Biochemist: The target is an excisionase from Alphaproteobacteria, possibly just one domain, and the site spans helices and neighbouring loops.

Target: MPSRLIDIRDLSEQLKVPEKTIRNKLSDGKWPLHPIRIGRCLRWRQSDVDAYIEDLVETSRRLAAGIDEAFR

Starting nanobody, numbered sequentially along the chain: QVQLQESGGGLVQPGGSLRLSCAASGRTTGNLAMGWFRQAPGKGREFVASINWGGDDTDYTDSVKGRFTISRDNAKNTMYLQMNNLKPEDTATYYCARSVLPYGTRNPLLYPHWGQGTQVTVSS

Here is the predicted structure of the unmutated complex.
Amino acid sequence: MPSRLIDIRDLSEQLKVPEKTIRNKLSDGKWPLHPIRIGRCLRWRQSDVDAYIEDLVETSRRLAAGIDEAFR
Amino acid sequence: QVQLQESGGGLVQPGGSLRLSCAASGRTTGNLAMGWFRQAPGKGREFVASINWGGDDTDYTDSVKGRFTISRDNAKNTMYLQMNNLKPEDTATYYCARSVLPYGTRNPLLYPHWGQGTQVTVSS
Repeated sequence: MPSRLIDIRDLSEQLKVPEKTIRNKLSDGKWPLHPIRIGRCLRWRQSDVDAYIEDLVETSRRLAAGIDEAFR
Repeated sequence: QVQLQESGGGLVQPGGSLRLSCAASGRTTGNLAMGWFRQAPGKGREFVASINWGGDDTDYTDSVKGRFTISRDNAKNTMYLQMNNLKPEDTATYYCARSVLPYGTRNPLLYPHWGQGTQVTVSS
């Protein structure tokens, strides 16, 4: 099933990150979600965004477990 | 999601060379860093090297600097570790990993995806 494309406004709303921050990090090479360039527009596949969020959730869980271990 | 498969391990004499490969398949999109870790029997998992998505920002643990070179070919979704002048202390299972960050990190907790490992044995 083809994934839907979203723009930077949608990405900003879903991740709760300001568009300016996303643009700055893209400029610095520090934004983790590589955009698809269609003409003059930046786009992202919704499925890539969803998968990245899942990775962040898992990473946060692992970090919390590691922090708990260090406090023992 | 993403699957990582290491290859290129084997038995080699001290001073020898090996080139490890890590092929990524499945969901490989994203400007995410990758790295190599290793684990010797009875030891913890140790950072070896990392590389950002662009390939121009690399980091190495001190014991491998000057001997190991990390690289990647994003068109092939493959990362490499060229290991030269191998020593018995390099004997370990080598794991490739894919970070949640666009830049490398030595913290294994920031790598949600791991391969199954490839054995490197350096002995006479």

Structural biologist: All structures and binding effects here are model predictions, and experiments might disagree. The starting design is our first reference.

Biochemist: Does binding get worse or better with p.Arg27Tyr, p.Val100Met and p.His113Asn together?

Structural biologist: Worse, the prediction says. In the reference, CDR1's Arg27 forms a salt bridge with target Asp48. In CDR3, Val100 packs against the target's Asp55, Leu56 and Thr59, and His113 hydrogen-bonds to that aspartate. The variant has no reliable pose, so blame cannot be assigned.

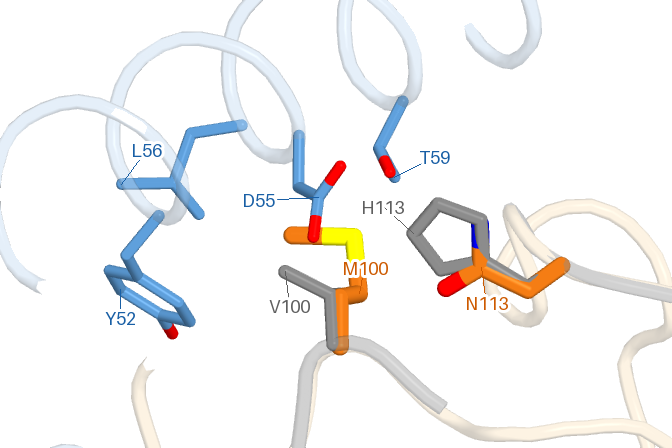
Changes p.Val100Met and p.His113Asn, overlaid on the reference pose near target Tyr52, Asp55, Leu56 and Thr59, with old side chains gray, new ones orange and target residues blue. The close-ups each come from a single predicted structure, whose polar contacts are dashed; the description keeps to bonds found in a majority of the models.

Biochemist: What consequence do p.Arg27Ser, p.Val100Pro and p.Asn107Asp have?

Structural biologist: Predicted binding weakens. Serine cannot keep the salt bridge, and proline removes a backbone NH where Val100 hydrogen-bonds to target Tyr52. Asn107 only grazes target Leu63. Without a trustworthy pose, the cause stays uncertain.

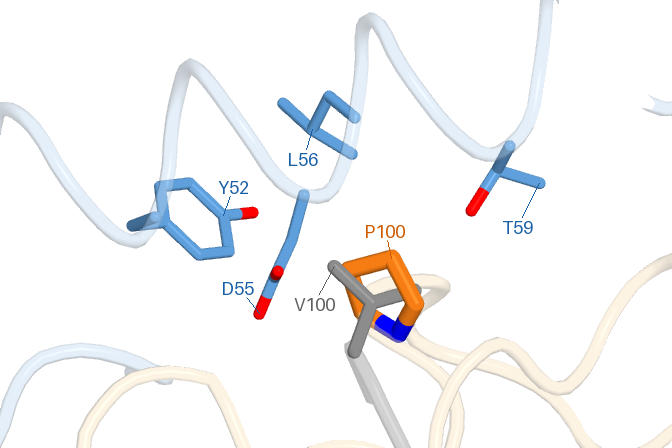
Change p.Val100Pro beside target Tyr52, Asp55, Leu56 and Thr59.

Biochemist: Statement: p.Asn31Tyr with p.Leu32Tyr would impair recognition. True?

Structural biologist: True, as modelled. CDR1's Asn31 hydrogen-bonds to target His34 and pairs backbones with target Pro32, against which Leu32 rests. The bulky rings may crowd this loop, though their placement is unresolved.

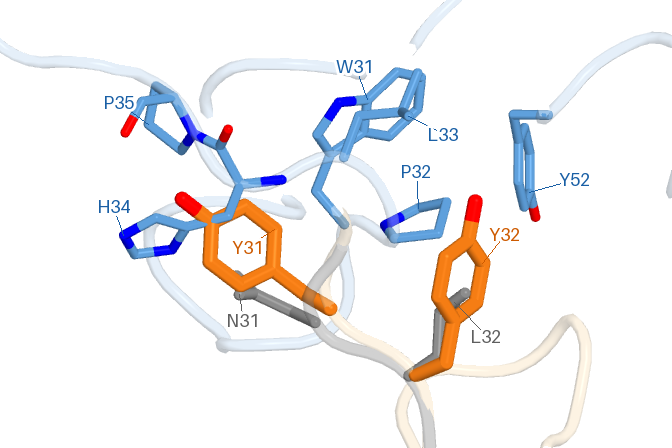
Changes p.Asn31Tyr and p.Leu32Tyr, overlaid on the reference pose near target Pro32, His34 and Tyr52.

Biochemist: Your verdict on p.Gly30Val with p.Pro112Glu: help, hindrance or neither?

Structural biologist: A predicted hindrance, with no dependable pose. Gly30 brushes the target's Pro32 and His34, while Pro112 lies against target Asp55, which might repel a glutamate.

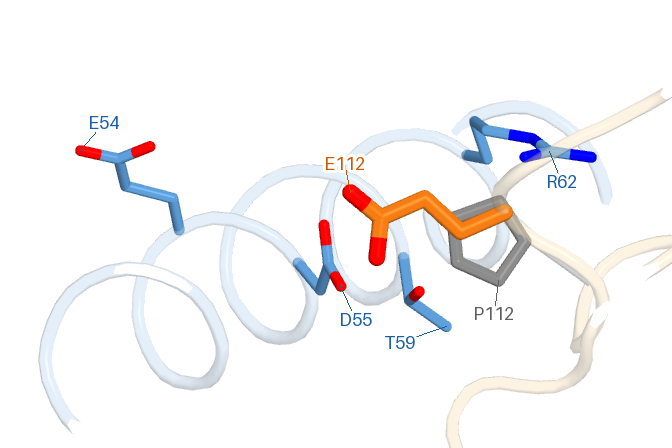
Change p.Pro112Glu, overlaid on the reference pose near target Glu54, Asp55 and Arg62.

Biochemist: Is binding preserved with p.Leu109Asp?

Structural biologist: Essentially preserved, computationally. CDR3's Leu109 packs against target Leu63, and aspartate touches both that residue and target Arg62. A hydrophobic side chain seems optional here, but the reference stays.

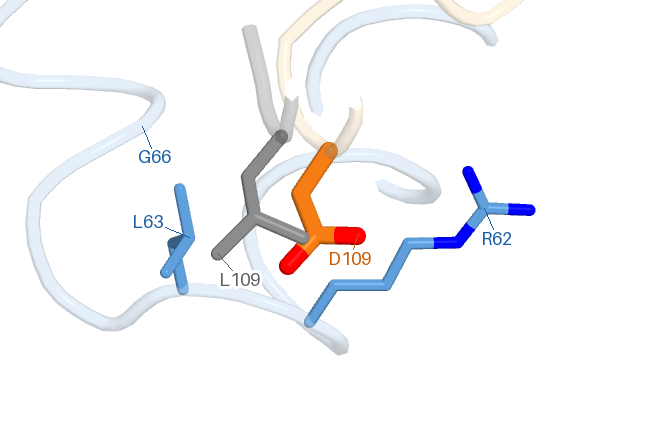
Change p.Leu109Asp beside target Arg62 and Leu63.

Biochemist: Worse or better with p.Gly54Asn, p.Leu101Ile and p.Leu109Glu?

Structural biologist: Worse is expected, and the pose is uncertain. Neither Gly54 in CDR2 nor Leu101 in CDR3 steadily touches the target, and position 109 tolerates aspartate, so the contacts leave this unexplained.

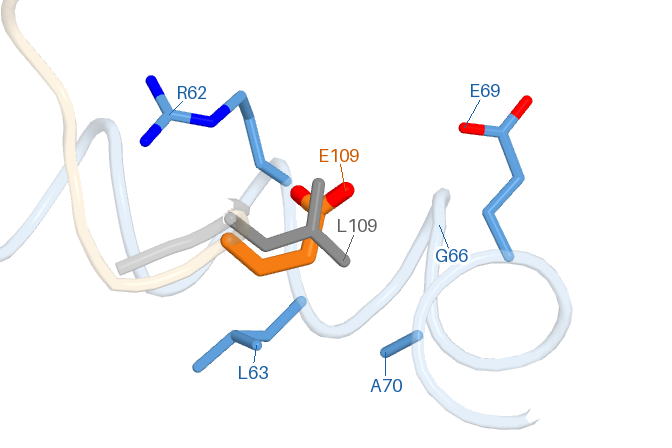
Change p.Leu109Glu beside target Arg62, Leu63 and Glu69.

Biochemist: What do p.Arg27Met, p.Leu109Pro and p.Tyr111Val do to binding?

Structural biologist: They weaken it, in the prediction. Methionine lacks the charge for target Asp48, and the other changes could distort the stretch where Tyr111's backbone hydrogen-bonds to target Arg62. No credible pose emerges to check this.

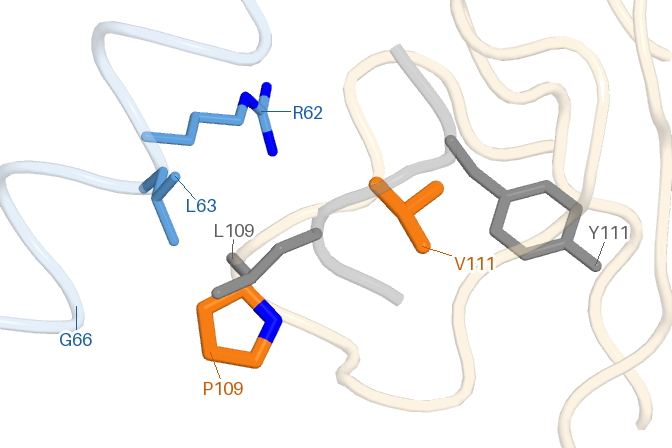
Changes p.Leu109Pro and p.Tyr111Val beside target Arg62 and Leu63.

Biochemist: Statement: p.Gly30Trp would impair recognition. True?

Structural biologist: Not true; predicted recognition improves. Where glycine hardly makes contact, tryptophan packs against the target's Leu33, Asp48, Ala51 and Tyr52. Binder Asn31 trades its hydrogen bond with target His34 for bonds to the target's Gly29 and Trp31 backbone, and binder Thr29 loses its bond to target Asp48. The added packing presumably outweighs the losses. This becomes the reference.

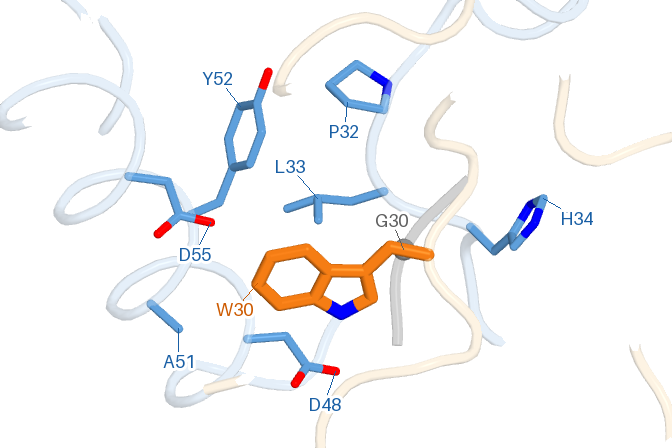
Change p.Gly30Trp beside target Leu33, Asp48, Ala51 and Tyr52.

Biochemist: Help or hindrance: p.Leu110Phe with p.Pro112Gly?

Structural biologist: A large predicted hindrance, leaving no reliable pose. In the reference, Leu110 meets target Leu63 and Pro112 meets target Asp55. Swapping rigid proline for glycine may loosen CDR3, but the changes are not separated.

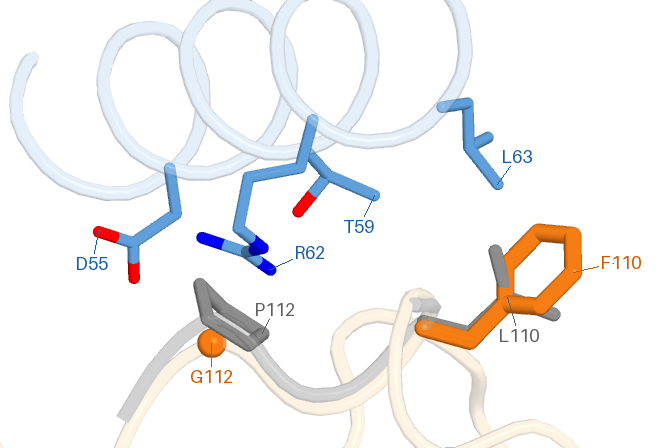
Changes p.Leu110Phe and p.Pro112Gly beside target Asp55 and Leu63.

Biochemist: Is binding preserved with p.Leu32Ile, p.Leu109Ser and p.Leu110Thr?

Structural biologist: No, computed binding falls sharply. Small polar residues replace both leucines covering target Leu63, plausibly exposing it, and isoleucine alters the side chain facing target Pro32. The new arrangement is undetermined.

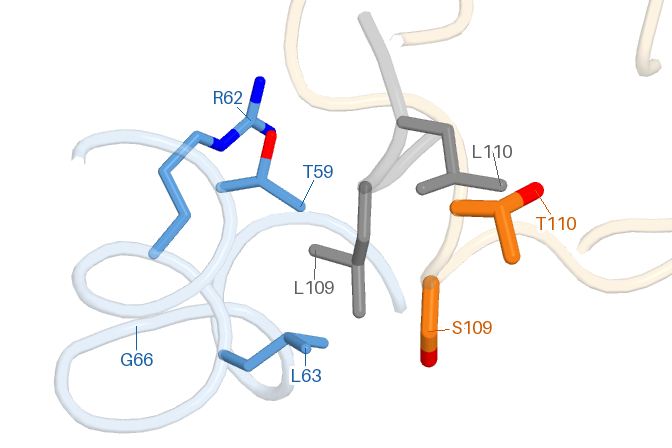
Changes p.Leu109Ser and p.Leu110Thr beside target Thr59, Arg62 and Leu63.

Biochemist: Worse or better with p.Trp53Leu, p.Pro102Ile and p.Pro112Gly?

Structural biologist: Far worse, as modelled, without a convincing pose. CDR2's Trp53 skims target His34, and CDR3's Pro102 rests on target Lys30. Glycine at 112 recurs in a steep decline, which makes it suspect without proving it responsible.

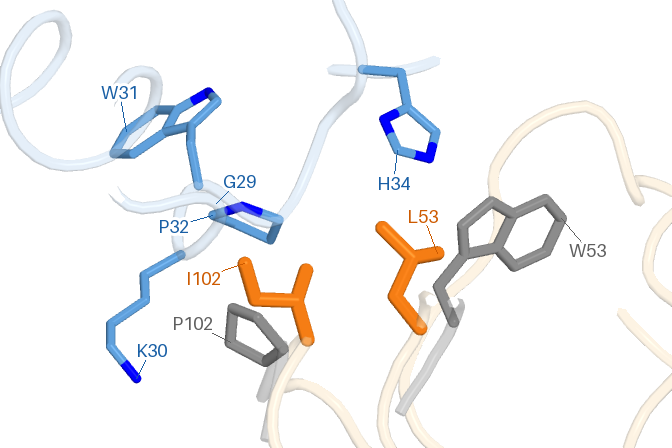
Changes p.Trp53Leu and p.Pro102Ile, overlaid on the reference pose near target Lys30, Pro32 and His34.

Biochemist: What consequence do p.Tyr103Glu and p.Leu110Tyr have?

Structural biologist: Predicted binding strengthens. Tyr103 has no steady contact, whereas glutamate just reaches the oppositely charged target Lys30. Tyr110 keeps the packing on target Leu63, and binder Arg27 gains contact with target Ser47. Either change could be responsible, and both enter the reference.

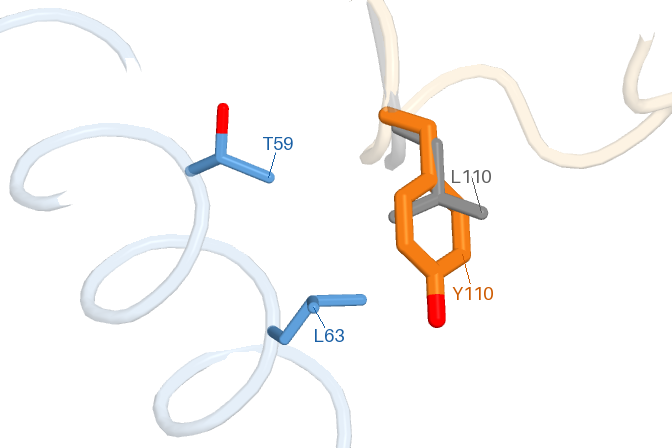
Change p.Leu110Tyr beside target Thr59 and Leu63.

Biochemist: Statement: p.Leu32Phe with p.Pro102Val would impair recognition. True?

Structural biologist: True, in the prediction. Each keeps its target partners: Pro32 and Tyr52 for Phe32, Lys30 and Pro32 for Val102. Binder Tyr110 gains target Thr59, but Val100 loses its backbone hydrogen bond to target Tyr52. The reference stays.

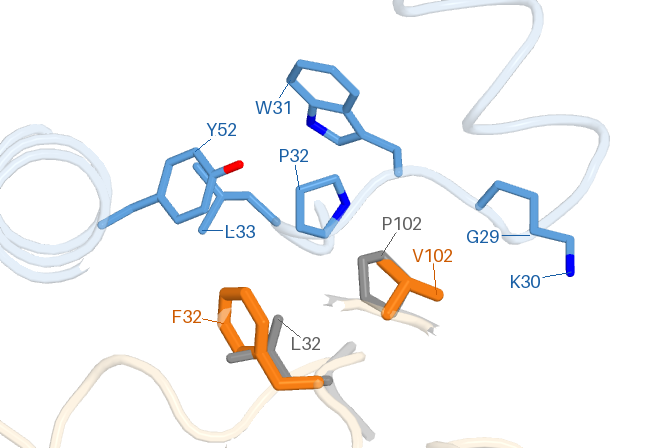
Changes p.Pro102Val and p.Leu32Phe beside target Lys30, Pro32 and Tyr52.

Biochemist: And your verdict on p.Trp30Gly together with p.Leu32Phe and p.Pro102Val?

Structural biologist: A predicted help, and all three enter the reference. Glycine gives up tryptophan's packing on the target's Leu33, Ala51 and Tyr52, and Asn31 loses its bond to target Gly29. Phe32 and Val102 keep their partners, and Tyr110 again reaches target Thr59. Val100's hydrogen bond is still missing, so that loss alone cannot explain the previous result. Only position 30 distinguishes these two variants: perhaps Trp30 and Phe32 compete for room around target Tyr52.

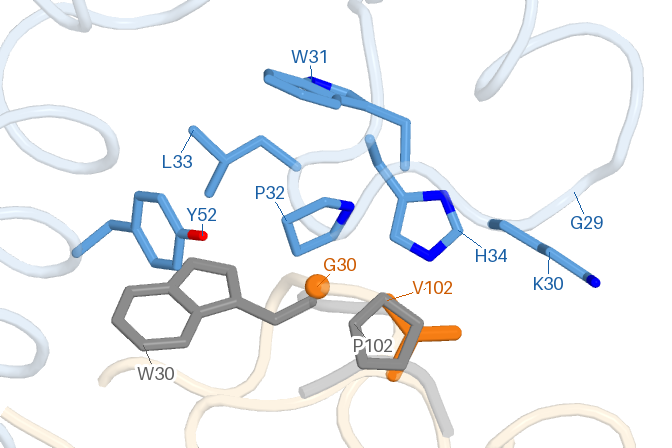
Changes p.Trp30Gly and p.Pro102Val beside target Lys30, Pro32, Leu33 and Tyr52.

Biochemist: Is binding preserved with p.Val100Leu?

Structural biologist: No, predicted binding is reduced. Valine nestles against the target's Tyr52, Asp55, Leu56 and Thr59, while leucine loses Tyr52 and Leu56. The shorter, beta-branched shape apparently fits this helix face better. Valine stays.

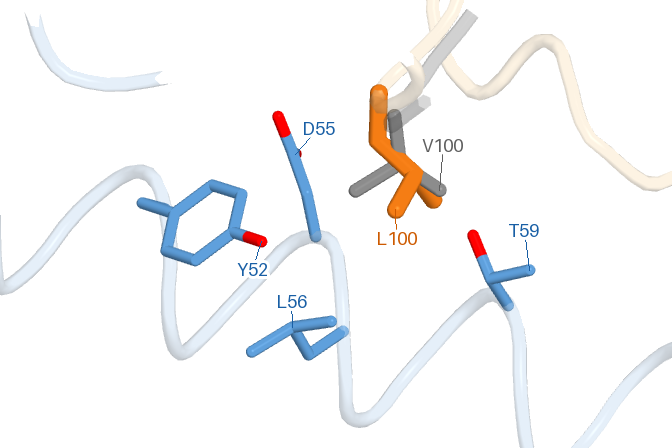
Change p.Val100Leu beside target Tyr52, Asp55, Leu56 and Thr59.

Biochemist: Worse or better with p.Arg27Gln, p.Asn31Ser and p.Tyr110Leu?

Structural biologist: Worse, by prediction. Gln27 offers target Asp48 a hydrogen bond instead of a salt bridge. Ser31 still pairs with target Pro32 but loses the target's Trp31 and His34. Leu110 no longer reaches target Thr59, and Leu109 loses target Asp68. Any of these could contribute, and the reference stands.

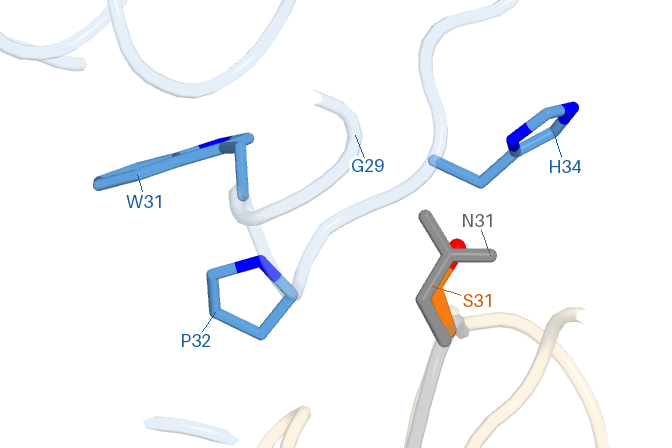
Change p.Asn31Ser beside target Trp31, Pro32 and His34.

Biochemist: What does p.His113Gln do to binding?

Structural biologist: Modelled binding weakens. Glutamine keeps the hydrogen bond to target Asp55 but loses the packing against it, suggesting that histidine's ring matters too.

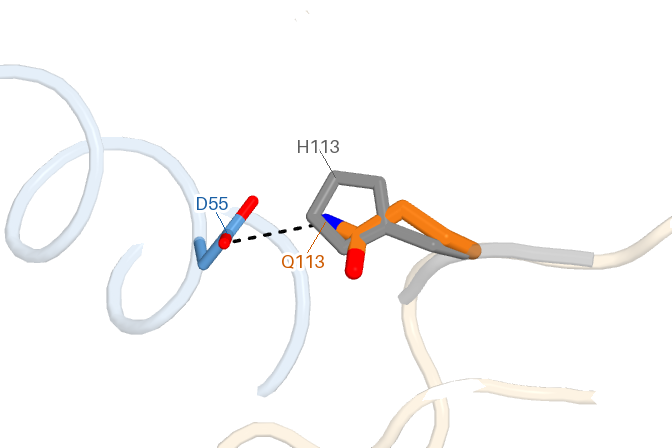
Change p.His113Gln beside target Asp55.

Biochemist: Which design is best overall?

Structural biologist: The current reference, carrying p.Leu32Phe, p.Pro102Val, p.Tyr103Glu and p.Leu110Tyr, with glycine restored at 30. It is predicted to bind far better than the start, with moderate confidence in its interface.

Its sequence: QVQLQESGGGLVQPGGSLRLSCAASGRTTGNFAMGWFRQAPGKGREFVASINWGGDDTDYTDSVKGRFTISRDNAKNTMYLQMNNLKPEDTATYYCARSVLVEGTRNPLYYPHWGQGTQVTVSS

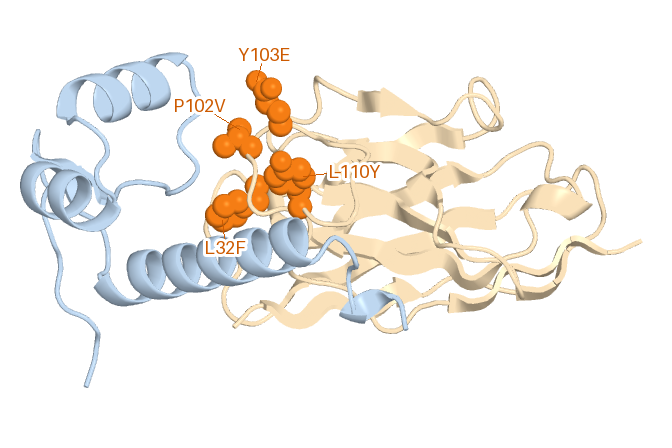
The final complex, target pale blue and binder pale orange, with side chains that differ from the start as orange spheres.

Biochemist: What does this target want from a binder?

Structural biologist: The predictions favor complementary charges around close packing. Binder Arg27, Arg98 and Glu103 form salt bridges with the target's Asp48, Asp55 and Lys30, respectively. Along the helix, they favor compact Val100, the His113 ring against target Asp55, and Tyr110 across target Thr59 and Leu63. Framework Arg45 and Trp114 also pack against target Phe71. At the target's loop around Pro32, they favor hydrogen bonds from Asn31 and nonpolar contact from Phe32 and Val102, with glycine at 30. Position 109 seems more forgiving.

They disfavor leucine at 100, glutamine at 113, and Trp30 combined with Phe32 and Val102, although Trp30 helps in the starting design. Replacing Arg27, Asn31 or Pro112, or making both 109 and 110 small and polar, also looks risky, though that evidence comes only from combined changes.